# Substitutions in an antibody Fv against an archaeal ASCH domain protein

Target, an ASCH domain-containing protein from a Candidatus Bathyarchaeota archaeon: MSYMPAISFSGVTSIGPFWKQILEGRKTQTCRRPRKRPIKEGDRLVLYWKQRIPRNRKPIHLIGVAVCTRVERKKYRDFAFDDQFARRDGFRDSEELRKWFGPVEVHGDEIYEVIHFKLLSKDGGREEQK

Starting Fv, heavy and light variable domains: VH: QVQLQQSDAELVKPGASVKISCKASGYNFNYYLMHWVKQKPEQGLEWIGYILPDSDITKYNEKFKGKATLTADKSSSTAYMQLNSLTSEDSAVYFCKMVLKSYWGQGTTLTVSS VL: DIVMTQSQKFMSTSLGNRVSVTCKASQNVREYLAWFQQKPGQSPKTLIYSATTRHSGVPDRFTGSGSGTDFTLTINNVQSEDLAEYFCQQYLDPRLTFGGGTKLEIK

Modelled complex:
Amino acid sequence: MSYMPAISFSGVTSIGPFWKQILEGRKTQTCRRPRKRPIKEGDRLVLYWKQRIPRNRKPIHLIGVAVCTRVERKKYRDFAFDDQFARRDGFRDSEELRKWFGPVEVHGDEIYEVIHFKLLSKDGGREEQK
Amino acid sequence: QVQLQQSDAELVKPGASVKISCKASGYNFNYYLMHWVKQKPEQGLEWIGYILPDSDITKYNEKFKGKATLTADKSSSTAYMQLNSLTSEDSAVYFCKMVLKSYWGQGTTLTVSS
Amino acid sequence: DIVMTQSQKFMSTSLGNRVSVTCKASQNVREYLAWFQQKPGQSPKTLIYSATTRHSGVPDRFTGSGSGTDFTLTINNVQSEDLAEYFCQQYLDPRLTFGGGTKLEIK
Repeated sequence: MSYMPAISFSGVTSIGPFWKQILEGRKTQTCRRPRKRPIKEGDRLVLYWKQRIPRNRKPIHLIGVAVCTRVERKKYRDFAFDDQFARRDGFRDSEELRKWFGPVEVHGDEIYEVIHFKLLSKDGGREEQK
Repeated sequence: QVQLQQSDAELVKPGASVKISCKASGYNFNYYLMHWVKQKPEQGLEWIGYILPDSDITKYNEKFKGKATLTADKSSSTAYMQLNSLTSEDSAVYFCKMVLKSYWGQGTTLTVSS
Repeated sequence: DIVMTQSQKFMSTSLGNRVSVTCKASQNVREYLAWFQQKPGQSPKTLIYSATTRHSGVPDRFTGSGSGTDFTLTINNVQSEDLAEYFCQQYLDPRLTFGGGTKLEIK
């Protein structure tokens, strides 16, 4: 079984685009809505970014391959004011995170899977054919 | 139904301190920000700060740092705002407010007179 | 800070008319915009939240529209009790900011 979930990153925050933050080791987690086929600790992940504007035959920009190191299930209100959480997710602080996710009073009960990852290779690697 | 009940009007002398209360009911007080807003007569609304009662996290408008101190008592579902070193510029109506479905307290009038 | 601008300080209309109060945000606030009515000596009364959702007990003649940066409160069939000041407020950023207000006069 060769399932490798792919995760795209197209966001930009005050500290830079997510893809660059991942390459630099600053962004080490992502919050996603629960998936049909859950990501589990140990899974290998293909991380990539796409430009927001569609372009014919534009290649997908591979960030790299990562390993999922932990998955947490959290309500938004449980992390909405946590500055360290926000920084791991690629935000300057929890205030920027809340602008992204919206008011905690409205969205606080929404459930997220927090996928922690460690980058294994930066360009997905090339396999020499034999 | 959400209800925010504030303490009565205050008449105080310059240099004094005052503590205004806001008792909340009809929702889980601990989970949501309690905001405080100032309104001078014939003037607009000015945000003072917020508190999250669960963890006592606060944020203040820079203009009110040192002037206002926000606290919360989870056991009584009551938020407090203390205003220090009062001057005539602090005479205003003060509101507590929550954002979820946008509820306001009835207001507390503060008059600072010499 | 997100600046909320209500360019119309005063508006005058007649009973039964339709009036629109505008509000502009300096940054995209998505749908996180509320409208309040305030009469002299009273606390603000919420009319609209989430840009378009009427608060409990608010008559159907009050409608909110817009998203992002441009918002409108529309009052259809203006009634005498609608004599008040109207404010917008953003709450995307928990550092709340308010419009300067629009006073509605009824001839």

The site was largely helical, combining charged target residues (Arg77, Glu95, Arg98, Lys99, Glu105) with the rings of Phe81, Pro103 and His107. The heavy chain packed against target Arg77, Phe81, Glu95 and Glu105 and hydrogen-bonded to Arg98, while the light chain met Lys99, Pro103 and His107.

All structures were modelled, and every binding outcome is a prediction from those models rather than a measurement. Numbering is sequential along each chain. Each mutant was compared with the baseline, the best design up to that point.

## Light Arg30Val

Light Arg30, in CDR-L1, only grazed the target stretch from Lys99 to Gly102. The predicted affinity call for Arg30Val was down, by a large margin. The mutant could not be placed reliably on the target. Such faint contacts hardly explained the loss, though valine may have lacked the length and hydrogen-bond donors to reach this stretch.

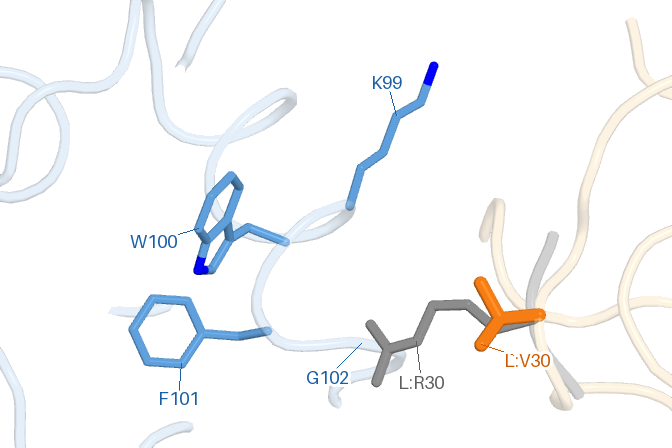
Light Arg30Val beside target Lys99, Trp100, Phe101 and Gly102, with the old side chain gray, the new one orange and target residues blue. Only one of the repeated predictions is pictured each time, with dashes for its possible hydrogen bonds; some don't hold up in repeat predictions, and the text doesn't count them.

## Heavy Leu33Arg

Heavy Leu33, in CDR-H1, packed against target Phe81 and Glu105. In the Leu33Arg mutant, predicted recognition of the target was far poorer than in the baseline. No dependable binding arrangement emerged. Although arginine could in principle pair with Glu105, a long, charged side chain was probably hard to accommodate beside Phe81.

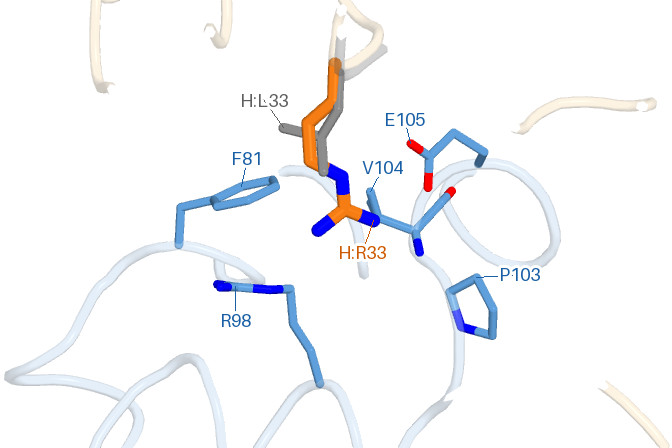
Heavy Leu33Arg, laid onto the earlier design's pose, with target Phe81, Arg98, Pro103, Val104 and Glu105.

## Heavy Leu100Met

Heavy Leu100, in CDR-H3, rested against target Glu105. Swapping in methionine left an about equally good predicted binder, and leucine was kept. Met100 made the same contact, suggesting that either nonpolar side chain could cover this part of the glutamate.

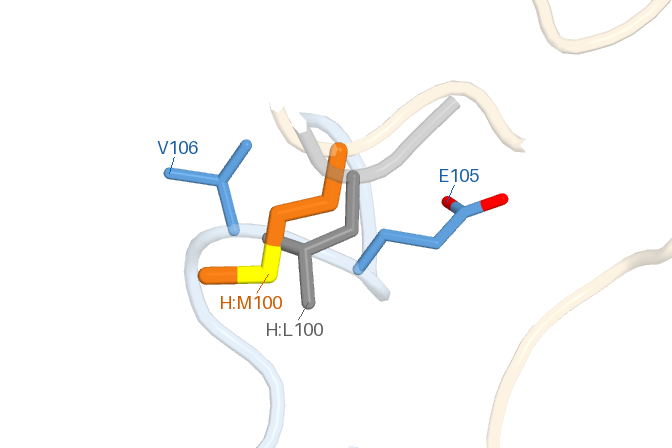
Heavy Leu100Met with target Glu105 and Val106.

## Heavy Tyr32Ile

Heavy Tyr32, in CDR-H1, also packed on target Glu105. With isoleucine there, modelled affinity held roughly steady, and the baseline stood. Ile32 preserved the packing, so neither the aromatic ring nor its hydroxyl seemed essential.

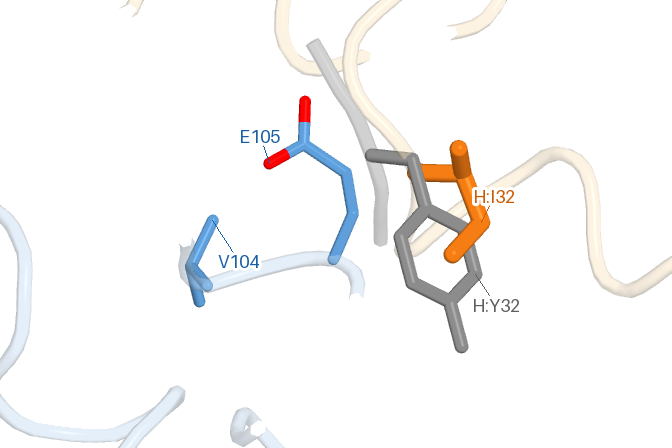
Heavy Tyr32Ile with target Val104 and Glu105.

## Light Pro94Thr

Light Pro94, in CDR-L3, made only glancing contact with target Arg98. The Pro94Thr mutant's predicted affinity increased, and it became the baseline. Thr94 touched Arg98 just as lightly. Elsewhere, light Asp93 came near the like charge of target Glu95, and light Tyr32 lost its packing on target His107. These changes did not explain the gain, although threonine offered a small polar group near the arginine and may have relaxed the loop.

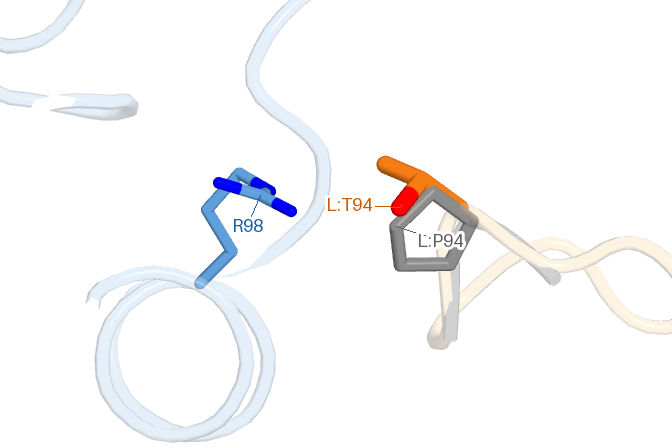
Light Pro94Thr with target Arg98.

## Heavy Leu52Val

Heavy Leu52, in CDR-H2, lay against target Phe81. Carrying Leu52Val, the Fv formed a predicted interaction that about matched the baseline's, and leucine stayed. The shorter valine still reached the ring, which apparently sufficed even though heavy Lys59 lost its salt bridge to target Glu95.

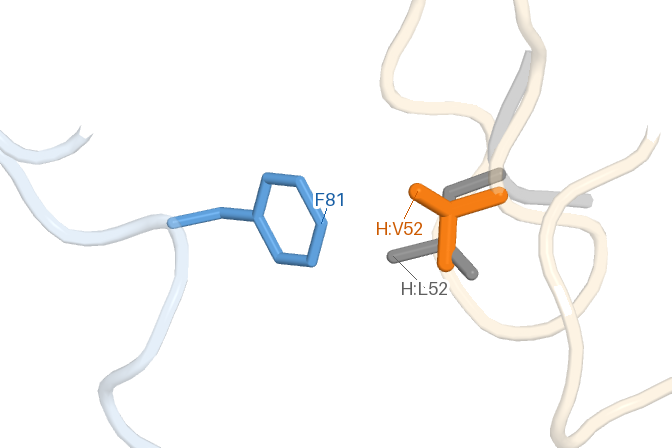
Heavy Leu52Val with target Phe81.

## Heavy Ile57Glu

Heavy Ile57 was another CDR-H2 contact for target Phe81. The predicted affinity call for Ile57Glu was down, and the substitution was dropped. Glu57 still packed on the ring. The likely cost was partly shielding a carboxylate from water against a nonpolar surface, with no new salt bridge in return.

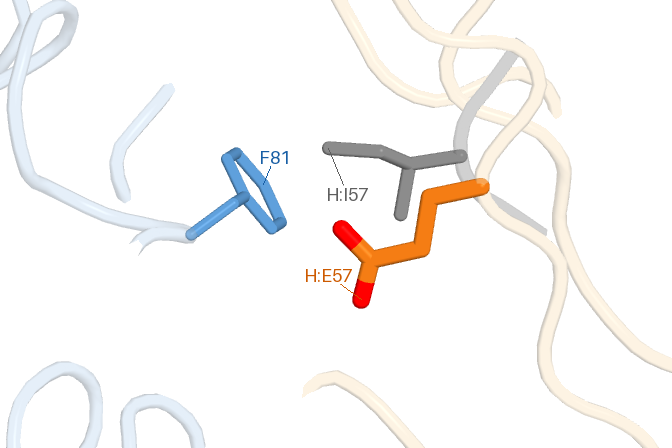
Heavy Ile57Glu with target Phe81.

## Heavy Leu33Pro

Heavy Leu33 still spanned target Phe81 and Glu105 in the baseline. In the Leu33Pro mutant, computed recognition improved, and proline was carried forward. Pro33 packed on target Phe81 and Val104, while heavy Val99 picked up packing on Glu105 and heavy Ile57 lost its contact with Phe81. Together with the arginine result, this suggested a tight space suited to a compact, nonpolar residue. Proline may also have stiffened the loop.

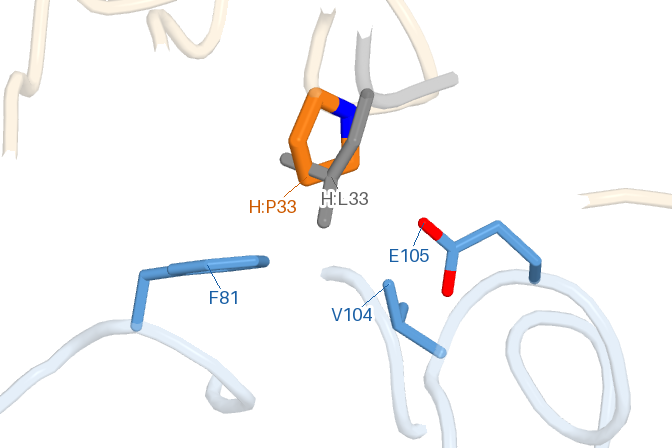
Heavy Leu33Pro with target Phe81, Val104 and Glu105.

## Heavy Ser102Thr

Heavy Ser102, in CDR-H3, had no lasting contact with the target. Swapping in threonine gave a predicted binder of about equal strength, so serine remained. Thr102 made no stable contact either, and its extra methyl group presumably had nothing on the target to act on.

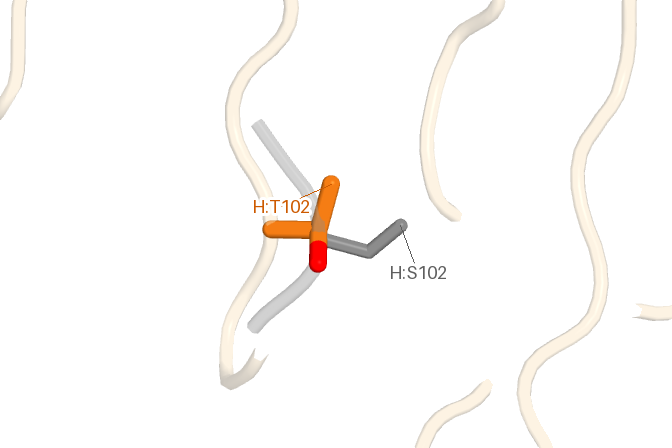
Heavy Ser102Thr, with no target residue close enough to be drawn.

## Heavy Asp54Ser

Heavy Asp54, in CDR-H2, likewise had no persistent target contact. With serine in its place, modelled affinity rose, and this mutant became the baseline. Ser54 formed no stable contact, so direct interactions could not account for the gain. Removing a negative charge may have altered longer-range electrostatics or the loop's preferred shape.

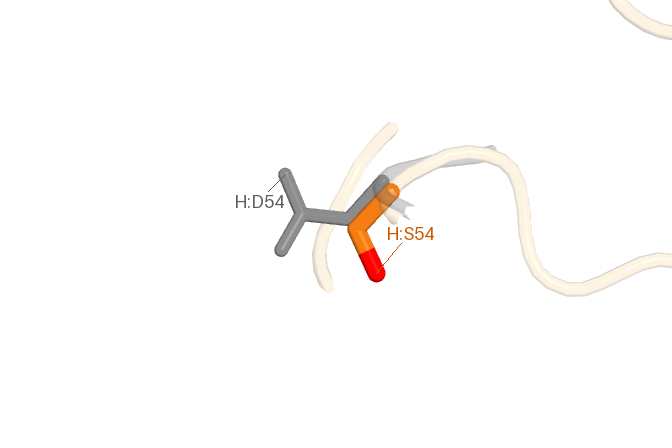
Heavy Asp54Ser, with no target residue near enough to be shown.

## Heavy Tyr50Val

Heavy Tyr50, in CDR-H2, packed on target Phe81 and hydrogen-bonded to target Arg98. The Tyr50Val mutant's predicted affinity decreased sharply, and tyrosine was retained. Val50 scarcely reached Phe81 and lacked the hydrogen bond. Heavy Tyr31 gained a backbone hydrogen bond with target Arg77, heavy Pro33 packed on target Glu105, and heavy Ile57 returned to Phe81. These additions apparently could not replace a side chain that supplied both a broad ring and a hydroxyl.

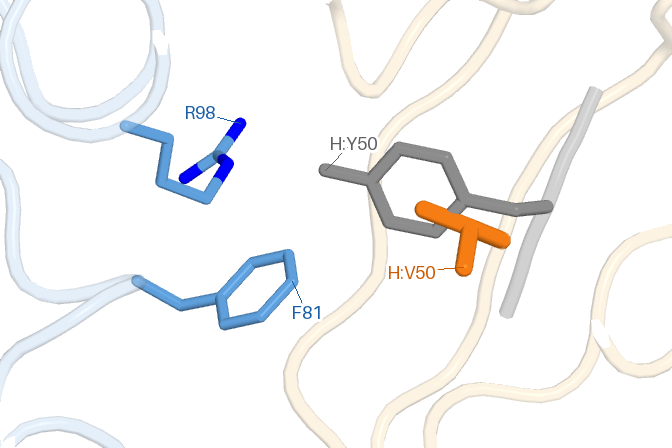
Heavy Tyr50Val with target Phe81 and Arg98.

## Light Thr94Leu

In this baseline, light Thr94 hydrogen-bonded to target Arg98. Carrying Thr94Leu, the Fv formed a weaker predicted interaction, and threonine stayed. Leu94 packed on target Phe81 and Arg98, and heavy Pro33 gained contact with target Glu105. However, both light 94 and heavy Tyr50 lost their hydrogen bonds to Arg98, and light Arg95 stopped packing on target Glu95. Since threonine outperformed both proline and leucine, a small polar side chain seemed to suit the arginine better than added nonpolar contact.

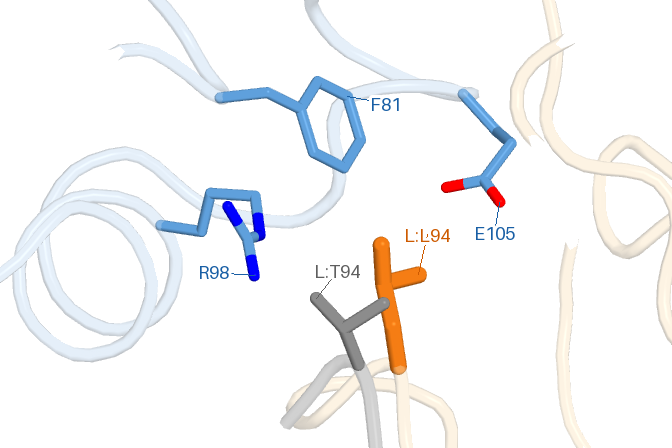
Light Thr94Leu with target Phe81, Arg98 and Glu105.

## Light Arg95Tyr

Light Arg95, in CDR-L3, had started near the like charge of target Lys99, but now packed on target Glu95 and formed a salt bridge with it. The predicted affinity call for Arg95Tyr was down, leaving the baseline unchanged. Tyr95 held no stable target contact, probably because a neutral ring could not replace the charge pairing.

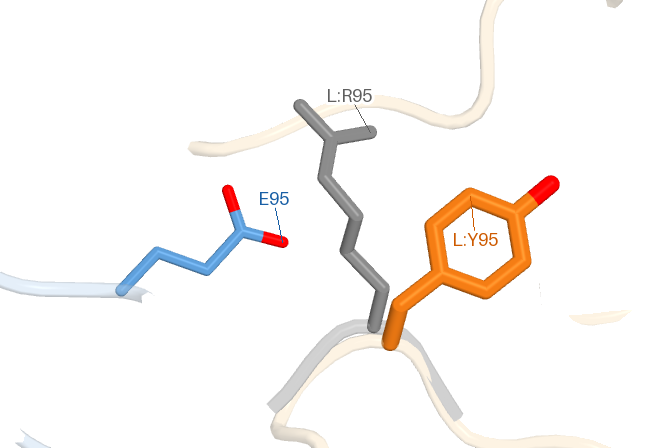
Light Arg95Tyr with target Glu95.

## Heavy Tyr32Thr

Heavy Tyr32 by now packed on both target Val104 and Glu105. In the Tyr32Thr mutant, predicted recognition was poorer than in the baseline, and tyrosine was kept. Thr32 merely brushed Glu105, while neighbouring heavy Pro33 gained target Val104 and Glu105 but lost Phe81. Isoleucine had been tolerated in an earlier baseline, so the position seemed to need nonpolar bulk more than aromaticity.

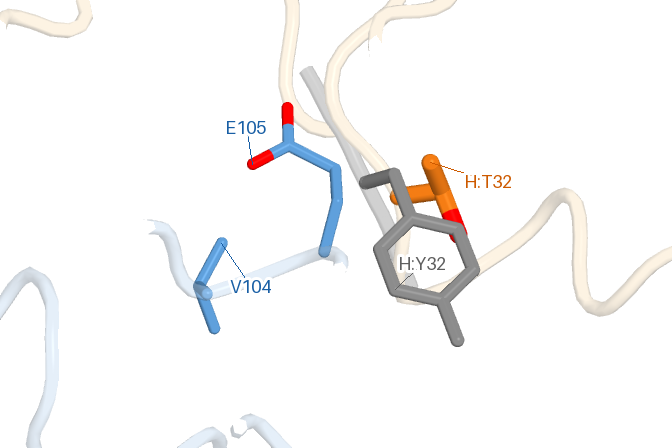
Heavy Tyr32Thr with target Val104 and Glu105.

## Light Arg95Phe

Light Arg95 remained packed and salt-bridged against target Glu95. Swapping in phenylalanine left a weaker predicted binder, and arginine was retained. Phe95 found no lasting contact, and relief of the like-charge approach between light Asp93 and target Glu95 did not make up the difference. Both aromatic replacements therefore pointed to the value of positive charge here.

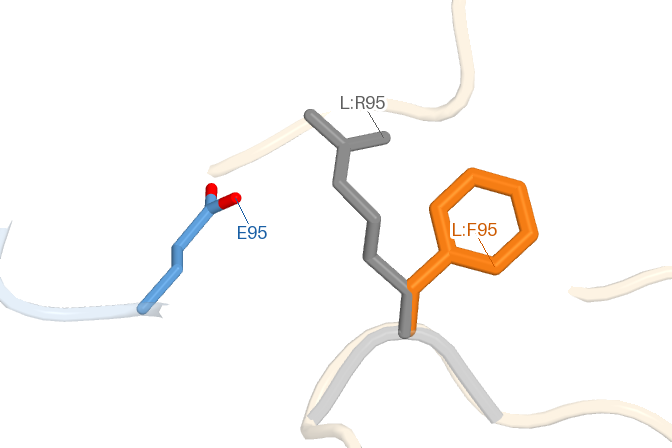
Light Arg95Phe with target Glu95.

## The final design

The best design carried heavy Leu33Pro + heavy Asp54Ser + light Pro94Thr. It was predicted to bind far better than the starting Fv, with a confidently modelled interface.

Final sequence: VH: QVQLQQSDAELVKPGASVKISCKASGYNFNYYPMHWVKQKPEQGLEWIGYILPSSDITKYNEKFKGKATLTADKSSSTAYMQLNSLTSEDSAVYFCKMVLKSYWGQGTTLTVSS VL: DIVMTQSQKFMSTSLGNRVSVTCKASQNVREYLAWFQQKPGQSPKTLIYSATTRHSGVPDRFTGSGSGTDFTLTINNVQSEDLAEYFCQQYLDTRLTFGGGTKLEIK

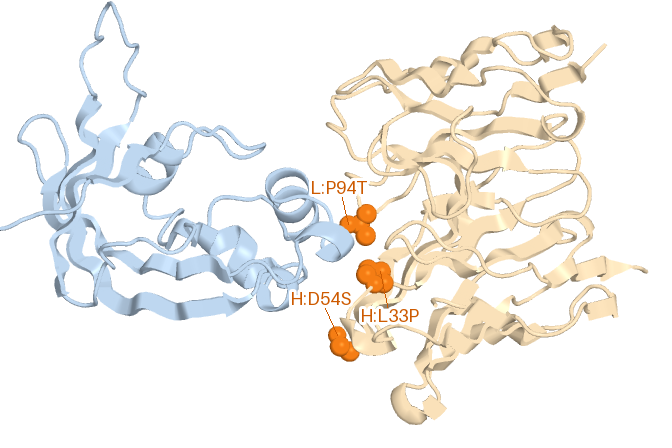
The whole final complex, with the target pale blue, the binder pale orange and side chains that differ from the start as orange spheres.

## What this target wants from a binder

Around target Phe81, the predictions favored nonpolar packing: compact proline at heavy 33, leucine or valine at heavy 52, and tyrosine at heavy 50. Target Arg98 was best served by hydrogen bonds from that tyrosine and light Thr94. Along target Val104 and Glu105, the models favored substantial uncharged side chains, with tyrosine or isoleucine at heavy 32 and leucine or methionine at heavy 100. Serine was preferred to aspartate at heavy 54, for reasons that remained unclear.

On the light chain, the predictions favored two arginines. Arg95 paired with target Glu95, and Arg30 hydrogen-bonded to the backbone of target Lys99 and Trp100 in the final model, a plausible reason for its importance. Other contacts were never tested by substitution: light Leu92 and the salt-bridging Asp93 on target Lys99, light Tyr32 and Tyr91 on target Pro103, light Tyr32 with target His107, heavy Tyr31 on target Arg77, and heavy Val99 on target Glu105.

The predictions most strongly disfavored valine at light 30 or heavy 50 and arginine at heavy 33. They also argued against glutamate at heavy 57, threonine at heavy 32, leucine at light 94 and aromatic rings at light 95.